Substitutions in a nanobody directed against a Pithovirus LCPAC404 methyltransferase

Target, the methyltransferase from Pithovirus LCPAC404 (possibly a single domain): MFTEDWYPNDQIINLVNLLQKTTDLSGAIIEIGCWEGKSTTYLAKGAYPETVICNDTWLGNVAESQISGQEHITEKLLRERDVYKCFLENMKKETQNNFLVVKEDCLKWLPTLKTPVKFCHIDASHEYESVNATIKLLLPLMVKGGILCGDDFLNSNMGRSDLHGGVERAVRENLPGFNHINNLWYWKKT

Starting nanobody binder, numbered sequentially along the chain: QVQLQESGGGLVQAGGSLRLSCAASGRISSINKTGWYRQAPGKERELVATIYPLDITDYADSVRGRFTIARDNAKNTVYLQMNSLNPEDTAVYYCNAVLFDYWAIKEYDYWGQGTQVTVSS

Computed backbone of the complex, before any changes:
């Protein structure tokens, strides 16, 4: 553990510092998984005047059919509408509105993206298959020196790792030379 | 790789104010945080204030509410505004810049030469 005066254990500070390492590069700045916009607002502030592309469905994960019933789906849709409104209000209040919204499943959207990417923060799914697919779709878009990073990296080989084992596995399989500080994993394209 | 130049110290009466400046040059785009430390005679160097990206700030309890750290990015300069000074604020004040290499997991510290602040009663 580093000293508190040098390295605060605040993931937002490290995220913004990583973003700022890409300032001299050209390419898109993306966050996948935004929710209320907590990390998104800081990314937009740090990227200004550049635009942050904000991707989320704001529907949650409704793909699982373990819960039957129209009411559950309706409740998720109502919650999504509230979270999306909150996201927009937070972005309007806290940033210079230097963002674009892509309200879509990232696995449907990323194959259509043709823009080089210099920075992407992945904070959506903890599931191996989703994270793995997302990383694989992003890799060919990443510019040299660009940074791919994300949340929920738990490096545990005990039973407790099953909640976050999918992220760690996907990162290790696809991103040789990655590092992590607590749950924040990051990788620079060489 | 980073050079820091402090200025603004001096002698001031209790209750007075001073503003310290820390001008940075060199590879300044790599700086992760900038801070002010102070060292009084016979005491250990202590952190006074820190400024992070996006002007997130933190202060030692002994100066909170009296001191303000701020950044002027156009001049690559960090300021410490010191108000309501008392004799216990007498110290040499040092500017510090920290670079963190996220790939080597290694910290690099850069220090200015220090500027004396003396608060008379």
């Amino acid at each position: 553990m580093f000293t508190e005066d040098w390295y605060p254990n605040d993931q937002i500070i490290n995220l913004v510092n990583l973003l700022q390492k890409t300032t001299d590069l050209s390419g898109a700045i993306i966050e996948i998984g935004c929710w209320e916009g907590k990390s998104t607002t800081y990314l937009a502030k740090g990227a200004y005047p550049e635009t942050v592309i904000c991707n989320d469905t704001w529907l949650g994960n409704v793909a699982e059919s373990q819960i039957s019933g129209q009411e559950h789906i309706t409740e998720k849709l109502l919650r999504e509408r509230d979270v999306y409104k909150c996201f927009l209000e937070n972005m309007k209040k806290e940033t210079q509105n230097n963002f674009l919204v892509v309200k879509e499943d990232c696995l449907k959207w990323l194959p259509t993206l043709k823009t080089p990417v210099k920075f992407c923060h992945i904070d959506a799914s903890h599931e191996y298959e989703s994270v793995n697919a997302t990383i694989k779709l992003l890799l060919p878009l990443m510019v040299k020196g660009g940074i791919l990073c994300g949340d929920d990296f738990l490096n545990s080989n005990m039973g407790r790792s099953d909640l976050h084992g999918g992220v760690e596995r996907a990162v290790r399989e696809n991103l040789p030379g990655f590092n992590h500080i607590n749950n924040l994993w990051y990788w620079k394209k060489t | 790789q980073v050079q820091l130049q402090e200025s603004g110290g001096g002698l001031v009466q209790a209750g007075g104010s001073l503003r310290l400046s820390c001008a940075a040059s060199g590879r300044i785009s790599s700086i992760n945080k900038t801070g002010w430390y102070r060292q009084a005679p016979g005491k250990e160097r202590e952190l006074v204030a820190t400024i992070y990206p996006l002007d997130i700030t933190d202060y030692a309890d002994s100066v909170r509410g009296r001191f303000t750290i701020a950044r002027d990015n156009a001049k690559n300069t960090v300021y410490l505004q010191m108000n309501s000074l008392n004799p216990e604020d007498t110290a040499v004040y040092y500017c510090n810049a920290v670079l963190f290499d996220y790939w080597a997991i290694k910290e690099y510290d850069y220090w200015g030469q220090g500027t004396q602040v003396t608060v008379s009663s």

All structures and binding effects were computed rather than measured, and may be mistaken.

(1) Were the binder to take on Y102→E, the predicted result would be a large loss of binding. In CDR3, Y102 had hydrogen-bonded to target N14 and N17 and packed against them and target L18, K21, I181 and Y186, while its backbone bonded to target N179 and Y186. The variant yielded no reliable complex. Glutamate probably could not replace a ring bridging the target's helix and strands, and would have put a charge among nonpolar groups. The starting design was kept.

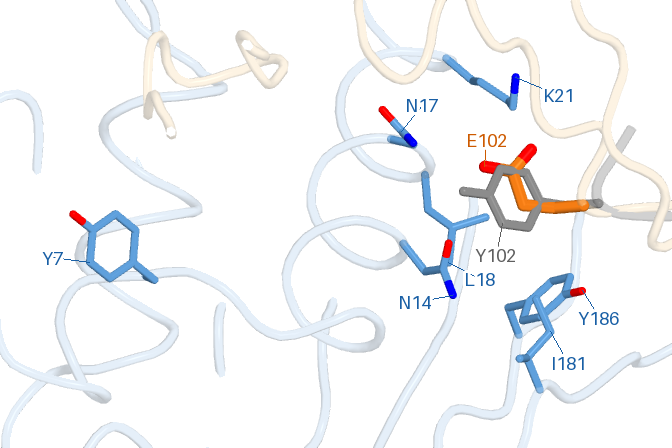
Y102→E, with the old side chain in gray, the new one in orange and target residues, including N14, N17, L18 and Y186, in blue. Dashes in these pictures mark polar contacts in a single prediction; the text goes by what most predictions agree on, which may be fewer bonds.

(2) N32→R/T34→V was a predicted gain for binding. In CDR1, N32 had rested against target N17, whereas the longer, positively charged arginine formed a salt bridge with target D10, hydrogen-bonded to target N14 and packed on target I13. Binder S30 and I31 also gained hydrogen bonds to that helix. Position 34 made no lasting contact before or after, so arginine was the likelier contributor, although it was not tested alone. Both substitutions were carried forward.

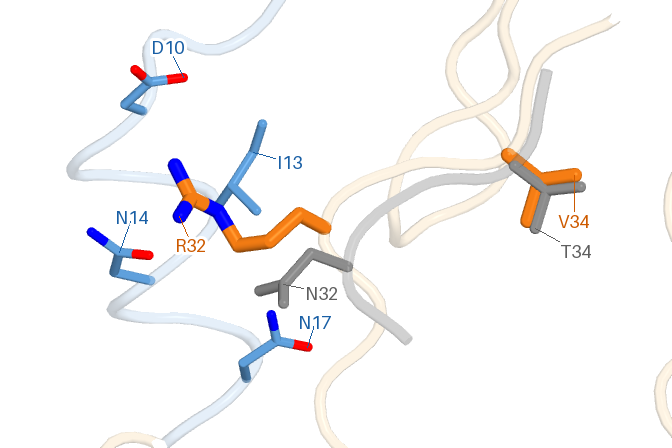
N32→R/T34→V near target D10, I13, N14 and N17, with the old binder laid onto the new pose.

(3) The S30→T/I105→T form of the binder was predicted to grip the target about as tightly as the best design so far. Threonine preserved the hydroxyl at CDR1 position 30, along with its hydrogen bond to target K21 and its packing on target N17. In CDR3, T105 hydrogen-bonded to target N179, where isoleucine had packed, but binder Y102 lost its backbone bond to that residue. These changes may have offset each other. Neither substitution was retained.

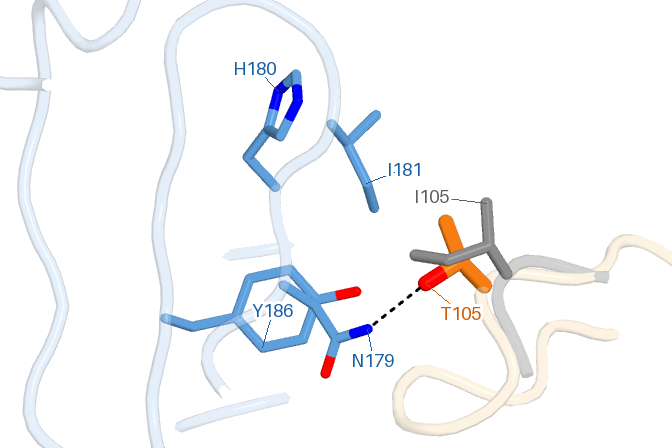
I105→T beside target N179, H180, I181 and Y186.

(4) The P53→V/L54→I variant was predicted to bind better. In CDR2, proline had touched only target I13, while valine also reached target V16 and N17. I54 kept the leucine's contacts with target V16 and Y42 and exchanged target K45 for I12 and I13. The binder shifted, and its R27 formed a salt bridge with target D24. Compact, branched side chains appeared to suit this largely nonpolar helical surface, though their separate contributions were unknown. This became the best design so far.

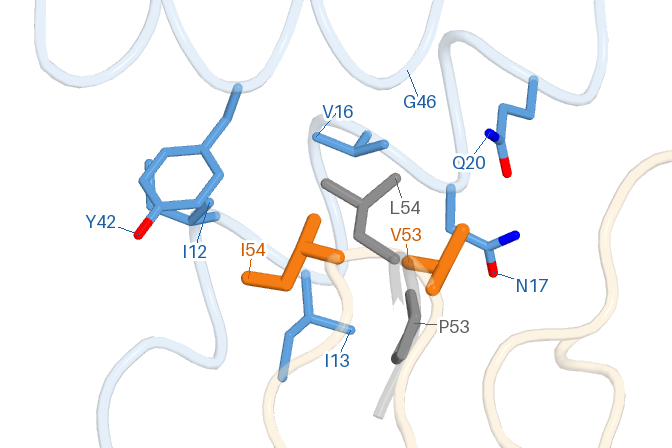
P53→V/L54→I against target I12, I13, V16, N17 and Y42.

(5) With I28→L/I105→G, the predicted result was a loss of binding. CDR1 position 28 had no persistent target contact with either side chain. Glycine removed the packing of I105 on target I181, and binder V53 lost touch with target I13. The lost packing may have mattered, but an indirect effect of L28 on its loop was also possible. The pair was discarded.

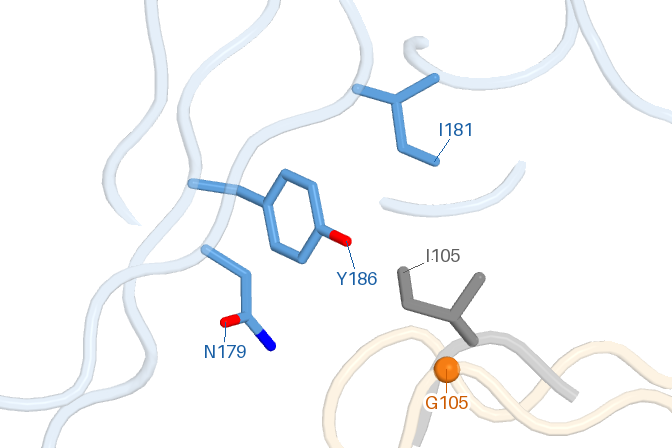
I105→G near target N179, I181 and Y186.

(6) S30→R/V53→P was a large predicted loss for binding. The backbone of S30 had hydrogen-bonded to target N17, and V53 had packed on target I13, V16 and N17. The variant could not be placed on the target with confidence. Arginine may have been repelled by the nearby target K21, and proline may have undone the valine's packing. Earlier designs had accommodated P53, however, so proline was not inherently incompatible. Neither substitution was kept.

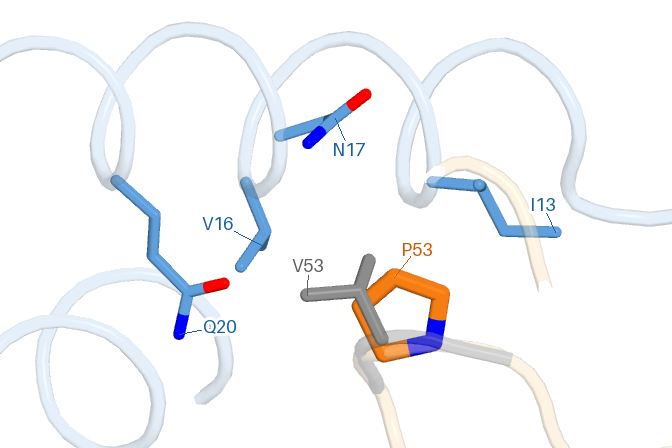
V53→P near target I13, V16, N17 and Q20, with the variant laid onto the earlier design's pose.

(7) The K33→G/I105→G form was predicted to grip the target more tightly. K33 in CDR1 had only grazed target E4 and D5, I105 had packed on target I181, and neither glycine made a stable contact. The binder moved, bringing its I54 against target K45 and its I56 against target I13, while its R27 salt bridge was lost. Removing side chains may have let the loops settle differently, but the contacts did not clearly explain the gain. Since I105→G also appeared in variant 5, its effect evidently could not be judged apart from its partner. Both glycines were carried forward.

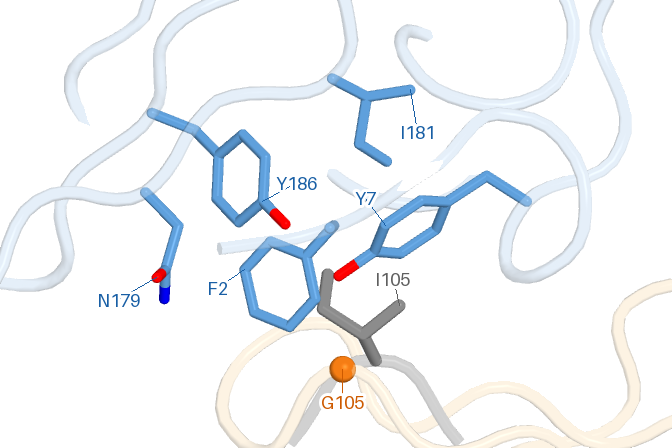
I105→G with target F2, Y7, N179, I181 and Y186.

(8) The I56→T/W103→K variant was predicted to bind much worse, and gave no dependable pose. I56 in CDR2 had packed on target I13, and W103 in CDR3 had lain against target L18, I147, Y186, W187 and K188. Lysine lacks the broad indole surface and would have brought a positive charge near target K188. That seemed the larger disruption, although threonine also made position 56 more polar. The best design so far was unchanged.

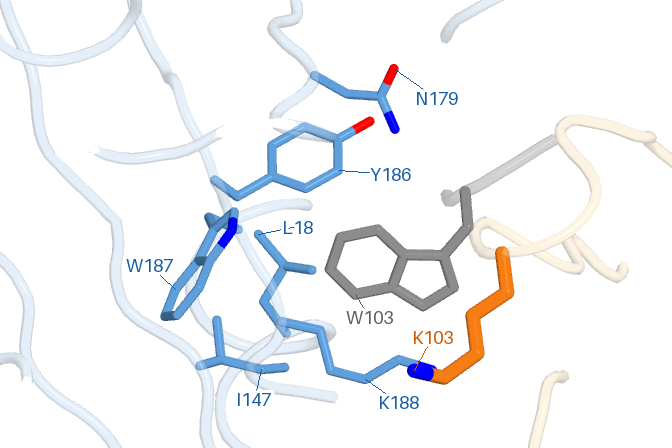
W103→K near target L18, I147, Y186, W187 and K188, with the variant laid onto the earlier design's pose.

(9) Were the binder to acquire R32→K/I54→F, the expected result would be a large loss of binding. Lysine kept the packing on target I13 but lacked the arginine's hydrogen bond to target N14. Phenylalanine retained target V16, Y42 and K45 and added target G46, yet binder V53 lost target N17 and binder I56 lost target I13. The larger ring may have pushed its CDR2 neighbours off the helix. The pair was not adopted.

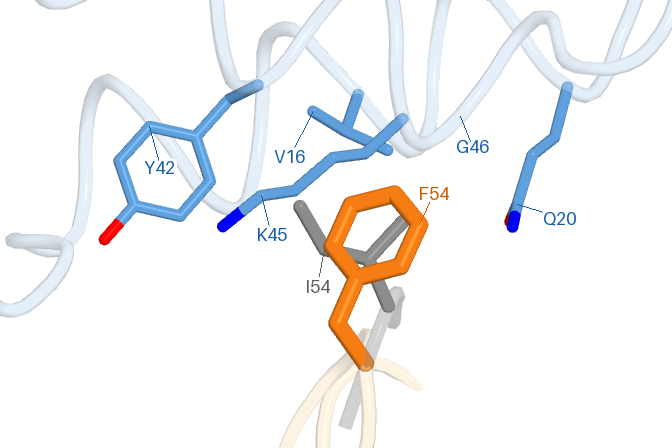
I54→F among target V16, Q20, Y42, K45 and G46.

(10) R32→K/F100→I was predicted to be roughly binding-neutral. Here K32 formed a salt bridge with target D10 and kept the contacts with target I13 and N14. In CDR3, I100 only brushed target I181, on which phenylalanine had packed. Lysine could thus apparently stand in for arginine, which pointed to F54 as the likelier cause of the loss in variant 9. The design retained R32 and F100.

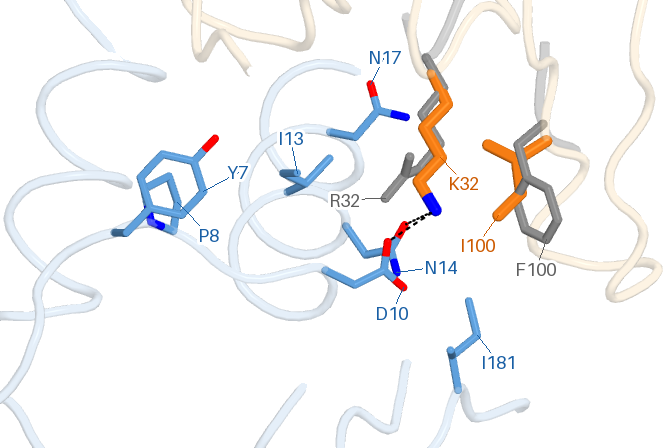
R32→K/F100→I with target D10, I13, N14 and I181.

(11) The I54→F/W103→F form was predicted to grip the target far less tightly. F54 again extended to target G46, and binder V53 again lost target N17. The smaller ring at position 103 still packed on target I147, Y186 and K188 but no longer reached target L18 or W187. Crowding at one site and incomplete filling at the other were both plausible, and could not be separated. Both substitutions were dropped.

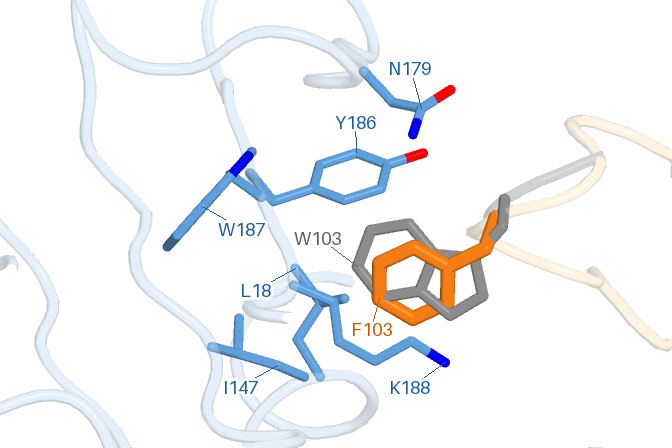
W103→F beside target L18, I147, Y186, W187 and K188.

(12) The R32→I/V53→Y variant was predicted to bind worse. Isoleucine, which has no polar side-chain group, gave up the hydrogen bond to target N14 and lay on target N17 instead of I13. Tyrosine kept target V16, reached target Q20 and G46 and hydrogen-bonded to the latter's backbone, but left target I13 and N17 as the binder shifted. The new contacts apparently did not make up for those surrendered along the helix. The variant was set aside.

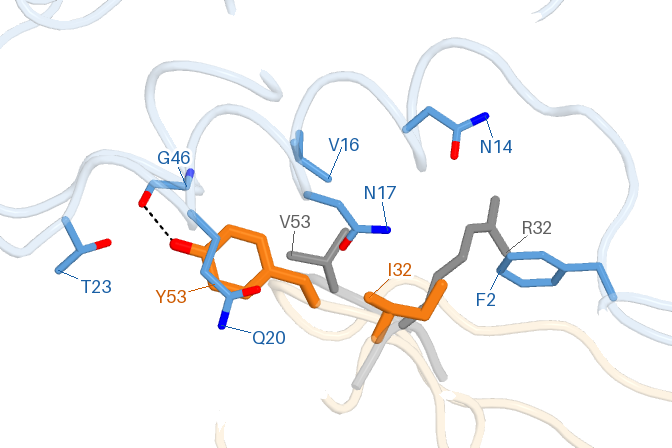
R32→I/V53→Y near target N14, V16, N17, Q20 and G46.

(13) With Y52→V/G105→M, the computed result was a loss of binding. In CDR2, V52 preserved the tyrosine's contact with target I13 and added target Y7. Methionine packed on target N179 and I181, where glycine had made no lasting contact. The pose changed, however, and binder R32 and I56 both came away from target I13. That displacement may have outweighed the added packing. Neither substitution was carried forward.

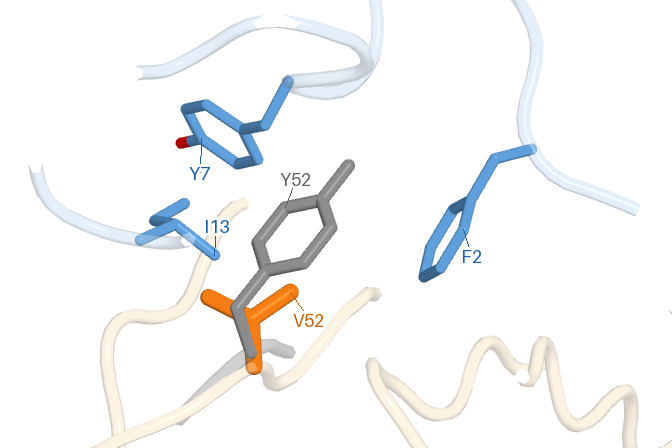
Y52→V near target F2, Y7 and I13.

(14) S30→M/Y52→P was a large predicted loss for binding. S30 had been in marginal contact with target K21, and Y52 had packed on target I13. No credible complex was obtained, so the new contacts were unknown. Proline may have distorted the start of CDR2 besides removing the ring, while methionine offered no polar partner for the target lysine. The best design so far stood.

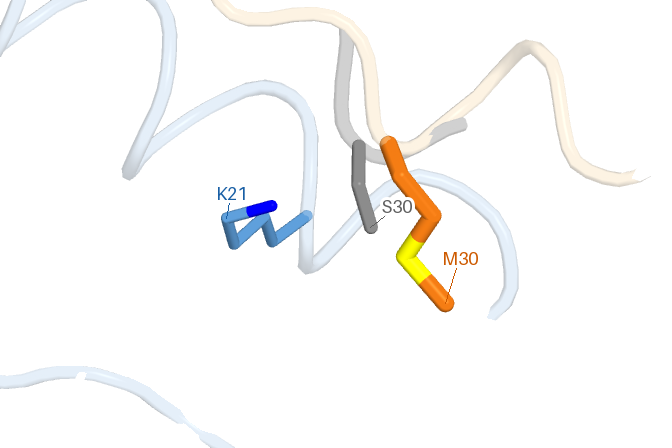
S30→M near target K21, with the variant laid onto the earlier design's pose.

(15) The I54→Y/F100→Y form was predicted to hold the target much less tightly. Y100 packed on target I181 as phenylalanine had. Y54 kept target V16 but traded target Y42 and K45 for Q20 and G46. Binder V53 also lost target I13, and binder Y102 lost its hydrogen bond to target N17. Together with variants 9 and 11, this suggested that an aromatic ring fitted position 54 poorly, although none was tested alone. The pair was discarded.

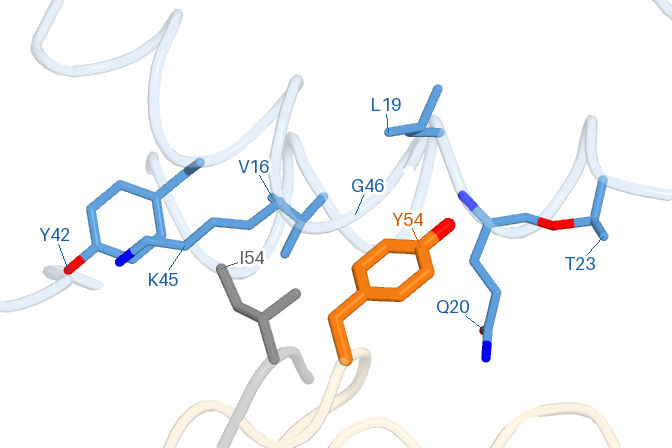
I54→Y among target V16, Q20, Y42, K45 and G46.

(16) The V53→M/G105→W variant was predicted to bind far worse. Like the tyrosine in variant 12, M53 touched target V16 and Q20 while abandoning target I13 and N17. W105 made new contacts with target H180 and I181, and the binder was displaced. Added bulk at either position may have prevented the loops from seating as before. Neither substitution was retained.

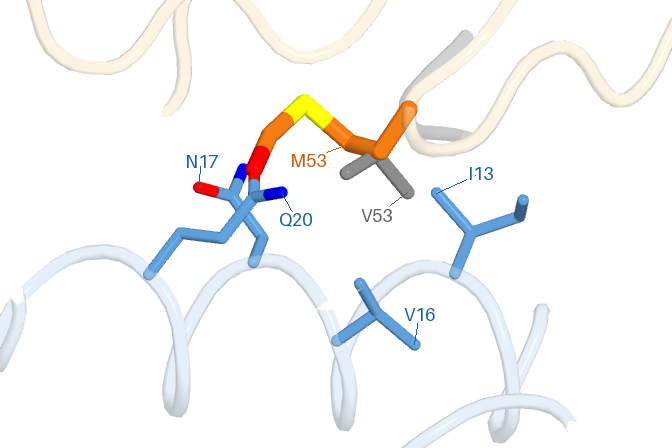
V53→M beside target I13, V16, N17 and Q20.

(17) Were the binder to take on S30→D, the predicted result would be an improvement in binding. Serine had scarcely reached target K21, whereas aspartate formed a salt bridge with it, and no other contacts changed. As the only substitution, it could be credited with the gain. Charge complementarity was the likely reason, consistent with the lack of benefit in variants carrying threonine, methionine or arginine here. This became the best design so far.

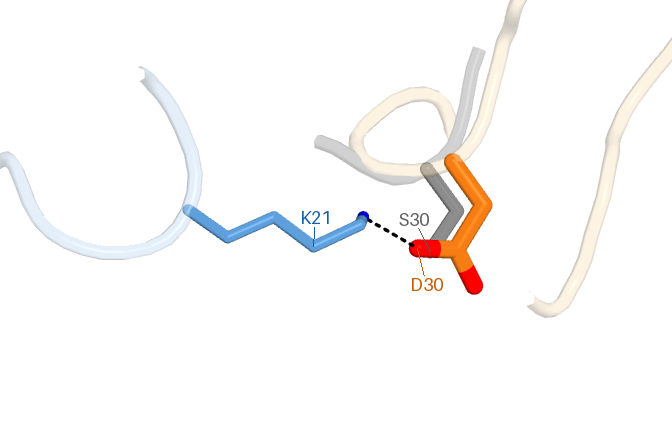
S30→D beside target K21.

(18) G33→V/Y102→D was a large predicted loss for binding, with no trustworthy pose. G33 had made no persistent contact, whereas Y102 had hydrogen-bonded to target N14 and N17 and packed widely from target L18 and K21 to I181 and Y186. As in variant 1, replacing this ring with an acid probably removed a central anchor, although valine may also have strained CDR1. Both substitutions were dropped.

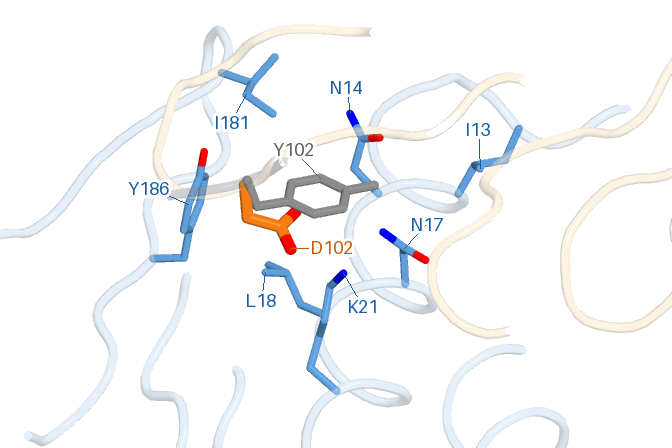
Y102→D among target N14, N17, L18, K21, I181 and Y186.

The best design overall was variant 17, which carried S30→D/N32→R/K33→G/T34→V/P53→V/L54→I/I105→G. It had a confidently modelled interface and was predicted to bind far better than the starting nanobody.

Its sequence: QVQLQESGGGLVQAGGSLRLSCAASGRISDIRGVGWYRQAPGKERELVATIYVIDITDYADSVRGRFTIARDNAKNTVYLQMNSLNPEDTAVYYCNAVLFDYWAGKEYDYWGQGTQVTVSS

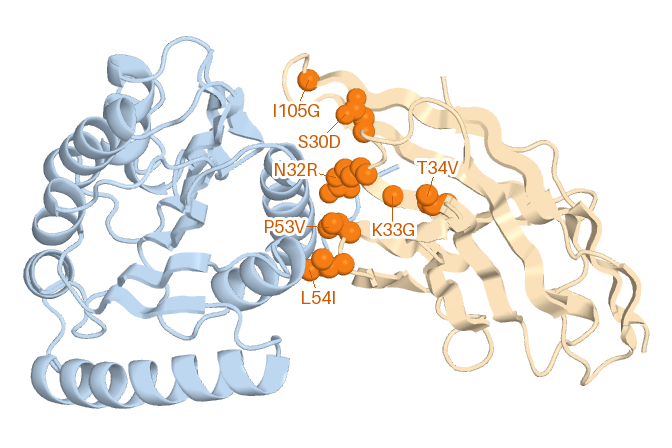
The whole final complex, with the target in pale blue, the binder in pale orange and the side chains that differ from the start as orange spheres.

The predictions favored a binder with large aromatic anchors in CDR3. Binder Y102 joined hydrogen bonds to target N14 and N17 with packing on target L18, I181 and Y186, and binder W103 covered target L18, I147 and Y186 to K188. Binder F100, on target I181, appeared less critical. In CDR1, they favored charges complementary to the target helix: aspartate at position 30 for target K21, and arginine, or possibly lysine, at position 32 for target D10 and N14. In CDR2, they favored compact, branched V53 and I54, flanked by Y52 and I56, over the patch formed by target I13, V16 and Y42. Glycines at binder positions 33 and 105 were favored as a pair.

The predictions argued most directly against an acid at binder position 102. On the evidence of paired substitutions, they also disfavored replacing W103, aromatic rings at position 54, larger side chains at 53, valine or proline at 52, arginine or methionine at 30, a nonpolar residue at 32, and restoring bulk at 105. Additional contacts brought no predicted benefit when they came at the cost of the binder's hold on target I13 and N17.